The target was a sigma factor-like helix-turn-helix DNA-binding protein from Metamycoplasmataceae.

Target sequence: MKNKNTSLELREEYIKVFQKYSHVLTQNQYQIFHLYYIEDLSLSEIANILATTRANVHDTLTKARNNLKPFLFIE

Starting antibody Fv, with VH and VL each numbered sequentially: VH: QVQLVQSGAEVKKPGASVKVSCKASGYTFTRHAINWVRQATGQGLEWMGGMLPKYGVAGYAQKFQGRVTMTTNTAISTAYMELSSLRSEDTAVYYCVRESYDFSDDSVSSYLDPWGQGTLVTVSS VL: QSVLTQPPSASGTPGQRVTISCSGSSSNIGSNYVSWYQQLPGTAPKLLIYSNNKRPSGVPDRFSGSKSGTSASLAIGGLQSEDEADYYCAATDDSGIFAVVFGGGTRLTVL

Computed backbone of the complex, before any changes:
Amino acid sequence: MKNKNTSLELREEYIKVFQKYSHVLTQNQYQIFHLYYIEDLSLSEIANILATTRANVHDTLTKARNNLKPFLFIE
Amino acid sequence: QVQLVQSGAEVKKPGASVKVSCKASGYTFTRHAINWVRQATGQGLEWMGGMLPKYGVAGYAQKFQGRVTMTTNTAISTAYMELSSLRSEDTAVYYCVRESYDFSDDSVSSYLDPWGQGTLVTVSS
Amino acid sequence: QSVLTQPPSASGTPGQRVTISCSGSSSNIGSNYVSWYQQLPGTAPKLLIYSNNKRPSGVPDRFSGSKSGTSASLAIGGLQSEDEADYYCAATDDSGIFAVVFGGGTRLTVL
Repeated sequence: MKNKNTSLELREEYIKVFQKYSHVLTQNQYQIFHLYYIEDLSLSEIANILATTRANVHDTLTKARNNLKPFLFIE
Repeated sequence: QVQLVQSGAEVKKPGASVKVSCKASGYTFTRHAINWVRQATGQGLEWMGGMLPKYGVAGYAQKFQGRVTMTTNTAISTAYMELSSLRSEDTAVYYCVRESYDFSDDSVSSYLDPWGQGTLVTVSS
Repeated sequence: QSVLTQPPSASGTPGQRVTISCSGSSSNIGSNYVSWYQQLPGTAPKLLIYSNNKRPSGVPDRFSGSKSGTSASLAIGGLQSEDEADYYCAATDDSGIFAVVFGGGTRLTVL
């Protein structure tokens, strides 16, 4: 998914838009996004903490990113 | 008048590569994702991948991983899709399409508008 | 093999109402907005419906969309001969930030 040359820039931009536009996320999406991007946890670590599957964490994180994606272009 | 104008039709032999261009106008190129969708004759639409021009980031459908590369030249508002190791089943019309966004609701909606005119790529021996 | 399921064909006579179904899953239609595209023969697809039920400028109000659970529906009222086309549903899929899934398409014939 991520291009290695630009992944740090995209990560920083997602963090910026999250801080401003997180109201578009459900509570579960917010929590998983925060654990992944702010707390820098792996998908497996998040799944263990939340007593769920890695696949569920991946899908929830993807939905959170899709909800935030348009705001990357505004900022 | 947002517009996507694609390069002309191509005839290729199996094993070759093709690179289709898509020039955007009428909007800020870096503010929208670009998607590529193909359609074989008499068949449905098949998503190939998408691209964030602002960040140089692409994501590809698993079927095309390893054969497709999507790039942009933001200075000329142009997107490119290159498909390698062509086979006869790659004969199709290839569309570029802009991703658009609706911010009206609590969640953001994405949809595809406008579409380029399409580029026929014919792969024959 | 399309990810979203549509009937391969539909038909009606002028003036009638026709519906076209689109069935998906919780990872696409169930969690994300649906859009519909009209493709006239020999042309590129054109946006017909976005955000489940909204019409872009220039699309007549006889076209309407709806979504319930993991399914979506396009309704065409007051059917006209110019409506003869292929119709595709689409949605984002939660498998990736770029992942778009399409229905297999429905060929509408106006009798």

All structures and binding outcomes here were predicted by computation, and none was measured in an assay.

The first step was VL I97D, in CDR-L3, where the isoleucine lay against target R65 and its backbone hydrogen-bonded to target K69. The replacement was predicted to boost binding and became the working design. The aspartate formed a salt bridge with R65, while neighboring VL F98 took up contacts with target N66 and K69. A carboxylate probably suited the positively charged arginine better than a hydrocarbon did.

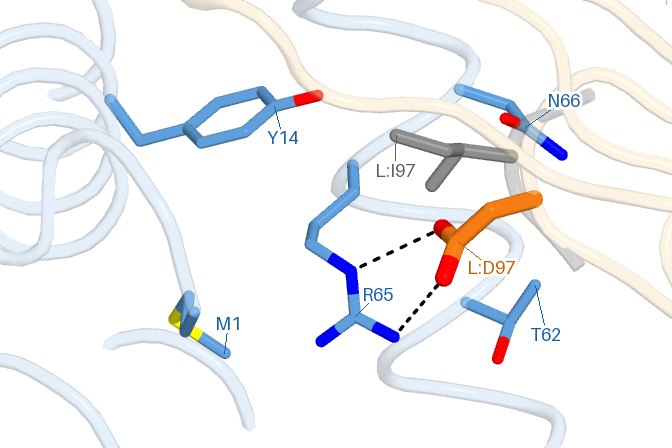
VL I97D near target T62, R65 and N66, with the old side chain in gray, the new one in orange and target residues in blue. These views use one predicted model apiece and draw its polar contacts as dashes; some don't hold up in repeat predictions, and the text doesn't count them.

VH S107Q replaced a CDR-H3 serine that had no consistent contact with the target. Predicted affinity increased greatly, and the glutamine was kept. It only grazed target K63 and N67, but VH K54 gained hydrogen bonds to the backbone of target L72 and E75. The longer side chain may have shifted how the antibody sat, since its own contacts hardly explained the gain.

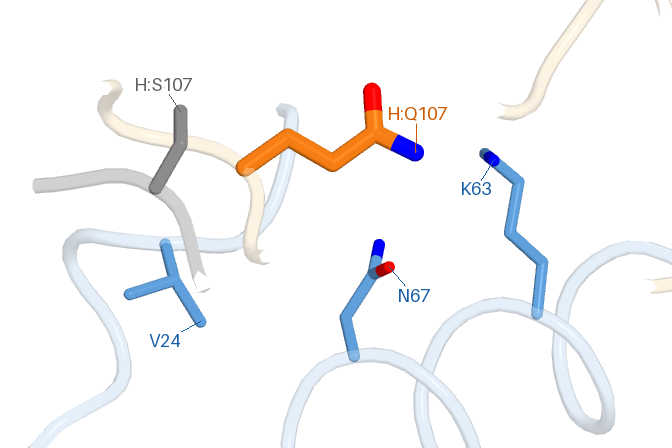
VH S107Q with target V24, K63 and N67.

The next step combined VH A33L in CDR-H1 with VH G56F in CDR-H2. The alanine had brushed target F73, and the glycine target N3 and N5. The pair ranked far lower and was dropped. The leucine reached target K69 and the phenylalanine target T6, but VH K54 lost its hold on the target's C-terminal end. Added bulk at either position could have displaced it.

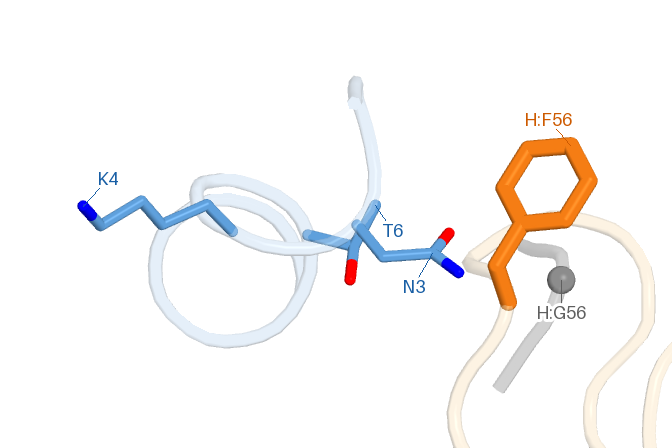
VH G56F with target N3, K4 and T6.

VH R31N shortened a CDR-H1 arginine that made only marginal contact with target F73. This variant was predicted to bind worse and was set aside. The asparagine touched F73 just as lightly, so the contacts offered no clear explanation.

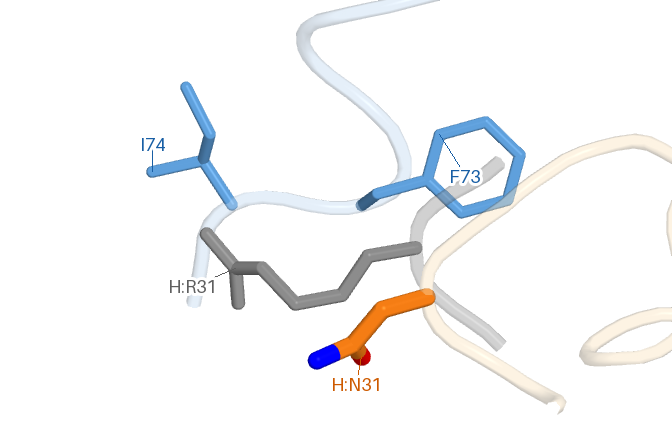
VH R31N beside target F73 and I74.

In CDR-H2, VH V57L enlarged a valine that rested on target L10. The change was computed to be strongly unfavorable, and the valine stayed. Leucine touched more of the target, namely T6, E9 and L10, yet VH K54 lost its hydrogen bond to target E75. The site probably had little room for an extra carbon.

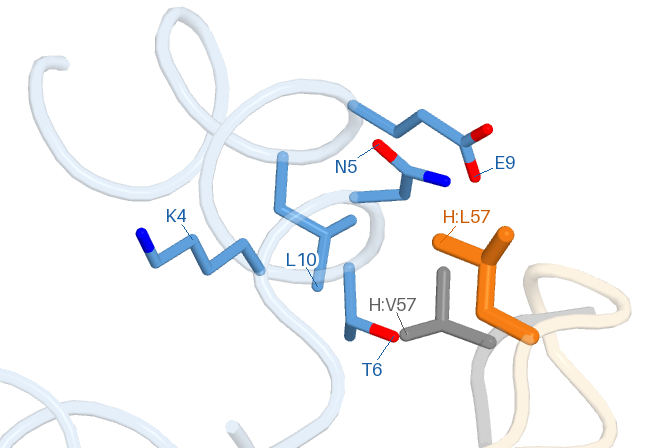
VH V57L with target T6, E9 and L10.

VH V57I revisited that valine on target L10, together with VL D93G, which removed a CDR-L3 aspartate in faint contact with target N66. Predicted affinity decreased sharply, so neither was kept. Isoleucine still met L10 and the glycine made no lasting contact, while VL S31, N32 and D94 all lost interactions with target K63. Crowding at VH 57 or a looser CDR-L3 could have been responsible.

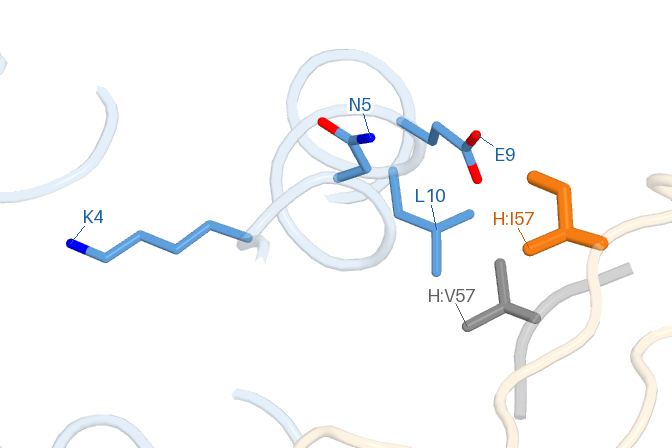
VH V57I with target E9 and L10.

VL S95N altered a CDR-L3 serine that skimmed target H58, D59 and T62. It was predicted to diminish binding greatly and was discarded. The asparagine remained barely in touch with D59 and T62, and distant VH K54 lost contacts with target F73 and E75. Nothing local accounted for so large an effect.

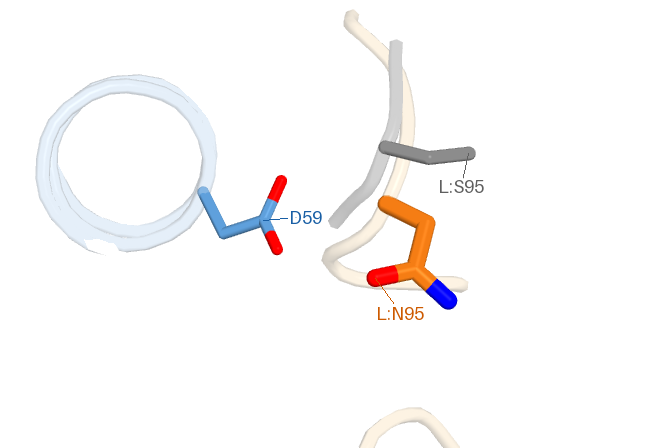
VL S95N beside target D59.

Two CDR-L3 replacements came together in VL D94N and VL G96D. The original aspartate formed a salt bridge with target K63, and the glycine lightly touched target T62 and N66. The pair ranked higher and joined the working design. VL N94 now lay against target D59 and made a backbone hydrogen bond to T62, which VL D96 only grazed. VH Q107 also gained hydrogen bonds to target Q29, N67 and the V24 backbone. That network may have outweighed the lost salt bridge, although neither replacement could be credited alone.

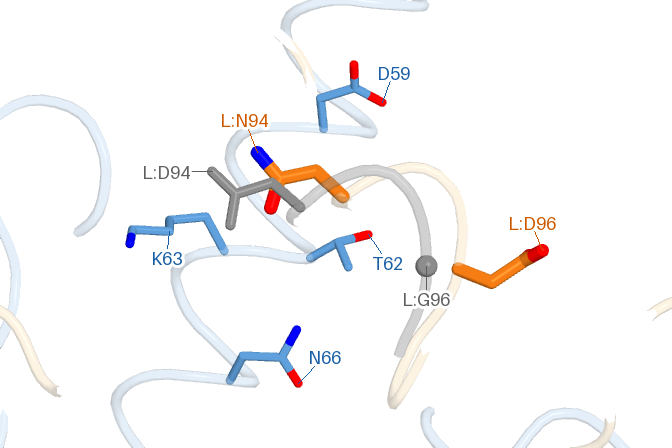
VL D94N and G96D with target D59, T62, K63 and N66.

VH Y101I replaced a CDR-H3 tyrosine nestled against target P70 and F73. Predicted affinity decreased, and the tyrosine was retained. Isoleucine kept P70 but lost F73, and the hydrogen bonds from VH Q107 to target Q29 and from VL D97 to target T6 disappeared. The shorter side chain probably filled this patch less well.

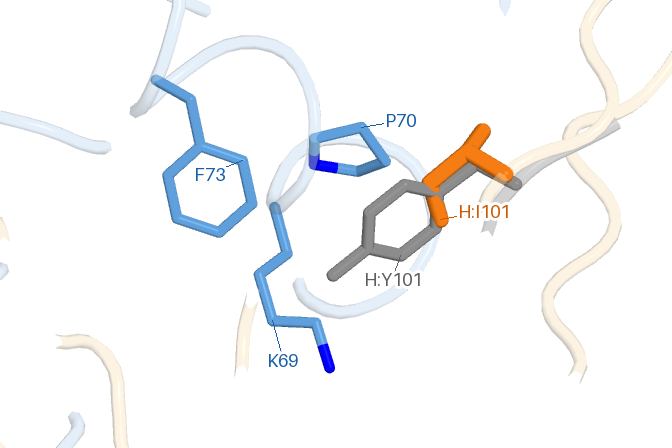
VH Y101I with target K69, P70 and F73.

VH H32E put an acid in place of a CDR-H1 histidine that scarcely touched target F73. The variant was predicted to bind much worse and was not kept. Glutamate made equally little contact, but VH Y101 lost F73. A negative charge may have been poorly accommodated beside this hydrophobic patch.

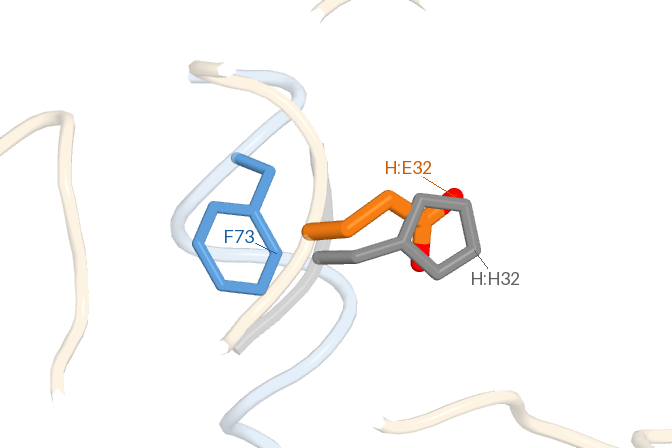
VH H32E beside target F73.

VH Y55R changed a CDR-H2 tyrosine that packed against target L10, E13 and L72 and hydrogen-bonded to the L72 backbone. It ranked far lower, leaving the working design unchanged. Arginine preserved those contacts and added a salt bridge to E13, but adjacent VH K54 lost its hydrogen bonds to target L72 and E75. A ring probably suited the two leucines better, and a second positive charge may have unsettled the lysine.

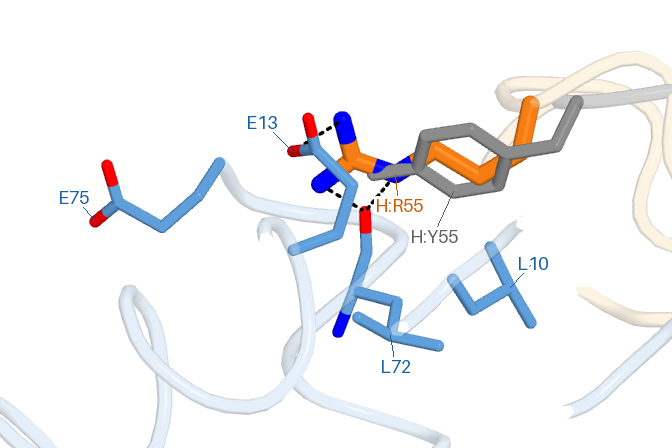
VH Y55R with target L10, E13, L72 and E75.

VL D97N neutralized the aspartate that bridged to target R65 and by now also hydrogen-bonded to target T6 and the S7 backbone. This was computed to be highly unfavorable, so the aspartate remained. Asparagine still hydrogen-bonded to R65 and made a backbone bond to target K69, but the salt bridge and the T6 and S7 bonds were gone. Since both isoleucine and the similarly shaped asparagine ranked below aspartate, the charge itself likely mattered.

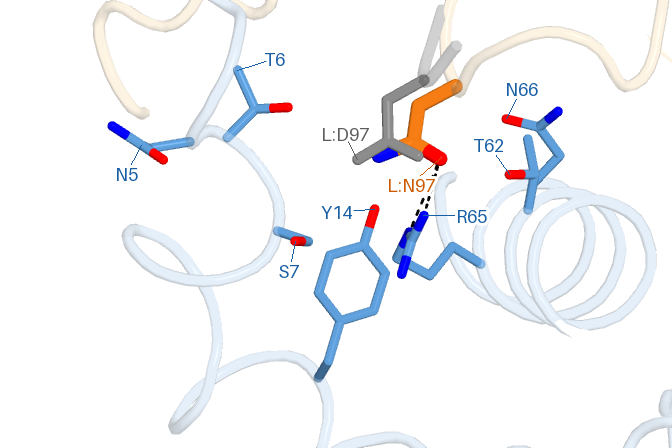
VL D97N with target T6, S7 and R65.

VH Y101F removed only the hydroxyl from the tyrosine on target P70 and F73. The replacement was predicted to diminish binding and was dropped. Phenylalanine kept both contacts and added target K69, while VL D97 again lost its bond to target T6. Both substitutes lacked the hydroxyl, suggesting that it helped, though no hydrogen bond from it to the target was seen.

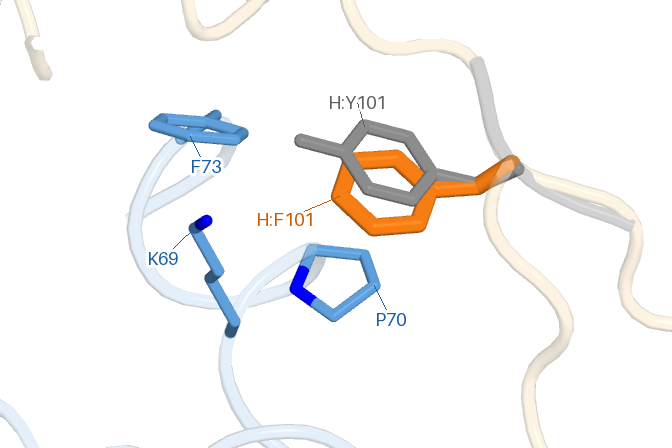
VH Y101F with target K69, P70 and F73.

Another step paired VH E99Q with VL N94K. The CDR-H3 glutamate formed a salt bridge with target K69, and the asparagine contacted target D59 and T62. Predicted affinity decreased steeply, and both were rejected. The complex could not be modelled reliably, so its contacts were unknown. Losing the salt bridge or placing a lysine near target K63 could each have done harm.

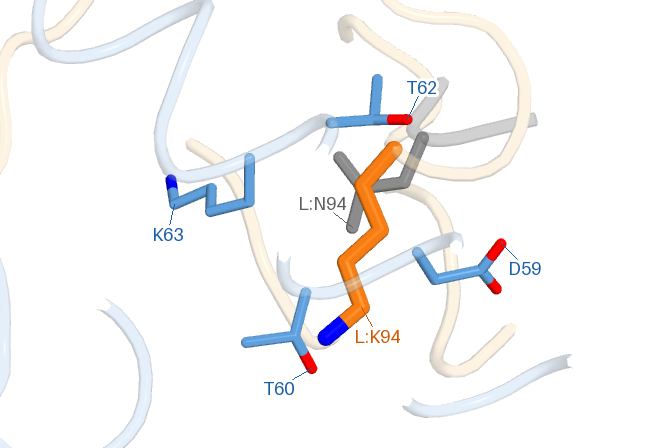
VL N94K, laid onto the earlier design's pose, with target D59, T62 and K63.

In CDR-L1, VL N32E replaced an asparagine that lay along target K63 and hydrogen-bonded to it. The variant ranked much lower and was abandoned. Despite its complementary charge, glutamate formed no salt bridge and only brushed K63 and target N67. The shorter amide probably had the better geometry.

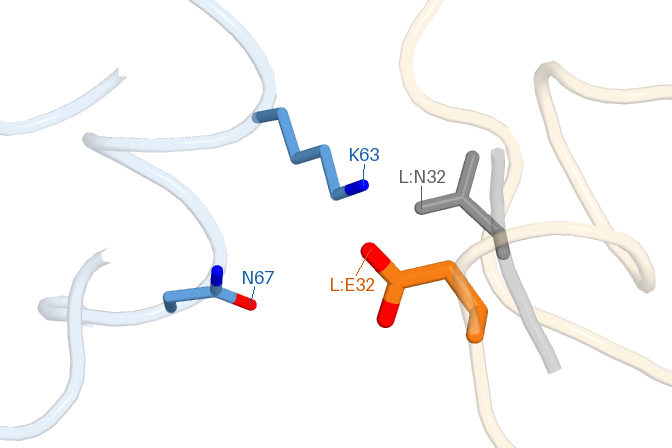
VL N32E with target K63 and N67.

VH Q107I exchanged the glutamine bonded to target V24, Q29 and N67 for a hydrophobic residue. It was predicted to bind far worse, and the glutamine stayed. Isoleucine, whose side chain cannot hydrogen-bond, merely grazed N67. With serine also ranking lower, the site appeared to need both reach and polarity.

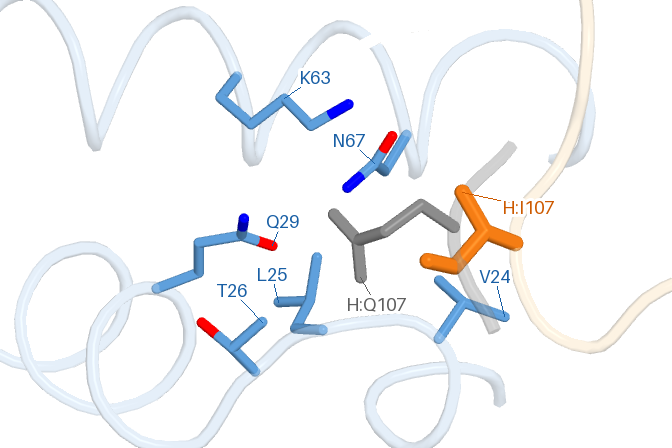
VH Q107I with target V24, Q29 and N67.

VH L52F, in CDR-H2, was tried with VL S31G, in CDR-L1. The leucine packed against target F73, and the serine's backbone hydrogen-bonded to target K63. The pair was computed to be unfavorable and was not carried forward. Glycine kept the backbone bond and phenylalanine added target L10, K69 and L72, but VH Q107, VL D97 and VL F98 each lost a contact. Either extra bulk or extra flexibility might have disturbed the fit.

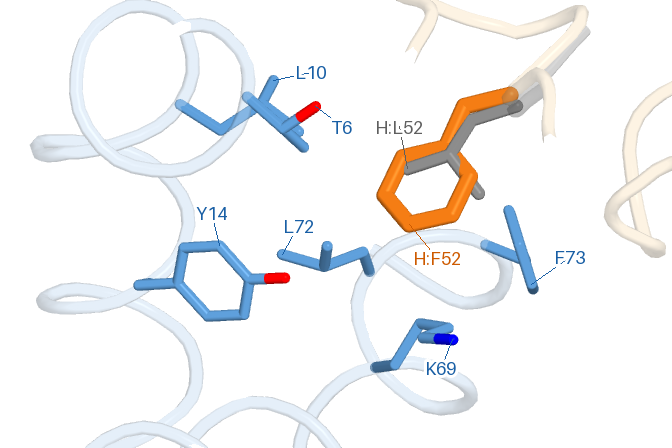
VH L52F with target L10, K69, L72 and F73.

The best design carried VH S107Q with VL D94N, G96D and I97D. It was predicted to bind far better than the starting antibody, with moderate confidence in the modelled interface.

Final sequence: VH: QVQLVQSGAEVKKPGASVKVSCKASGYTFTRHAINWVRQATGQGLEWMGGMLPKYGVAGYAQKFQGRVTMTTNTAISTAYMELSSLRSEDTAVYYCVRESYDFSDDQVSSYLDPWGQGTLVTVSS VL: QSVLTQPPSASGTPGQRVTISCSGSSSNIGSNYVSWYQQLPGTAPKLLIYSNNKRPSGVPDRFSGSKSGTSASLAIGGLQSEDEADYYCAATDNSDDFAVVFGGGTRLTVL

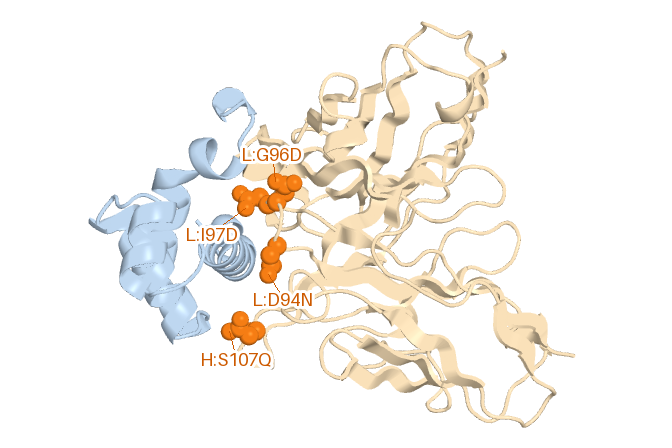
The final complex, with the target in pale blue, the binder in pale orange and side chains that differ from the start as orange spheres.

Against this target, the predictions favored an acid at VL 97 facing target R65 and a long, neutral amide at VH 107 reaching target V24, Q29 and N67. They favored tyrosines at VH 55 and 101 on the hydrophobic surface of target L10, P70, L72 and F73, a compact valine at VH 57, and asparagine at VL 32 against target K63. VL N94 and D96 were supported only as a pair. VH E99 paired with target K69, VH K54 held the target's C-terminal backbone, and VH F103 covered target P70 and F71, though none was tested alone.

The predictions argued against extra bulk in CDR-H2, against charges placed merely because an opposite charge lay nearby, and against assuming that lightly contacting residues such as VH H32 and VL S95 were free to change. Added contacts at one position often came with losses elsewhere and a lower predicted affinity.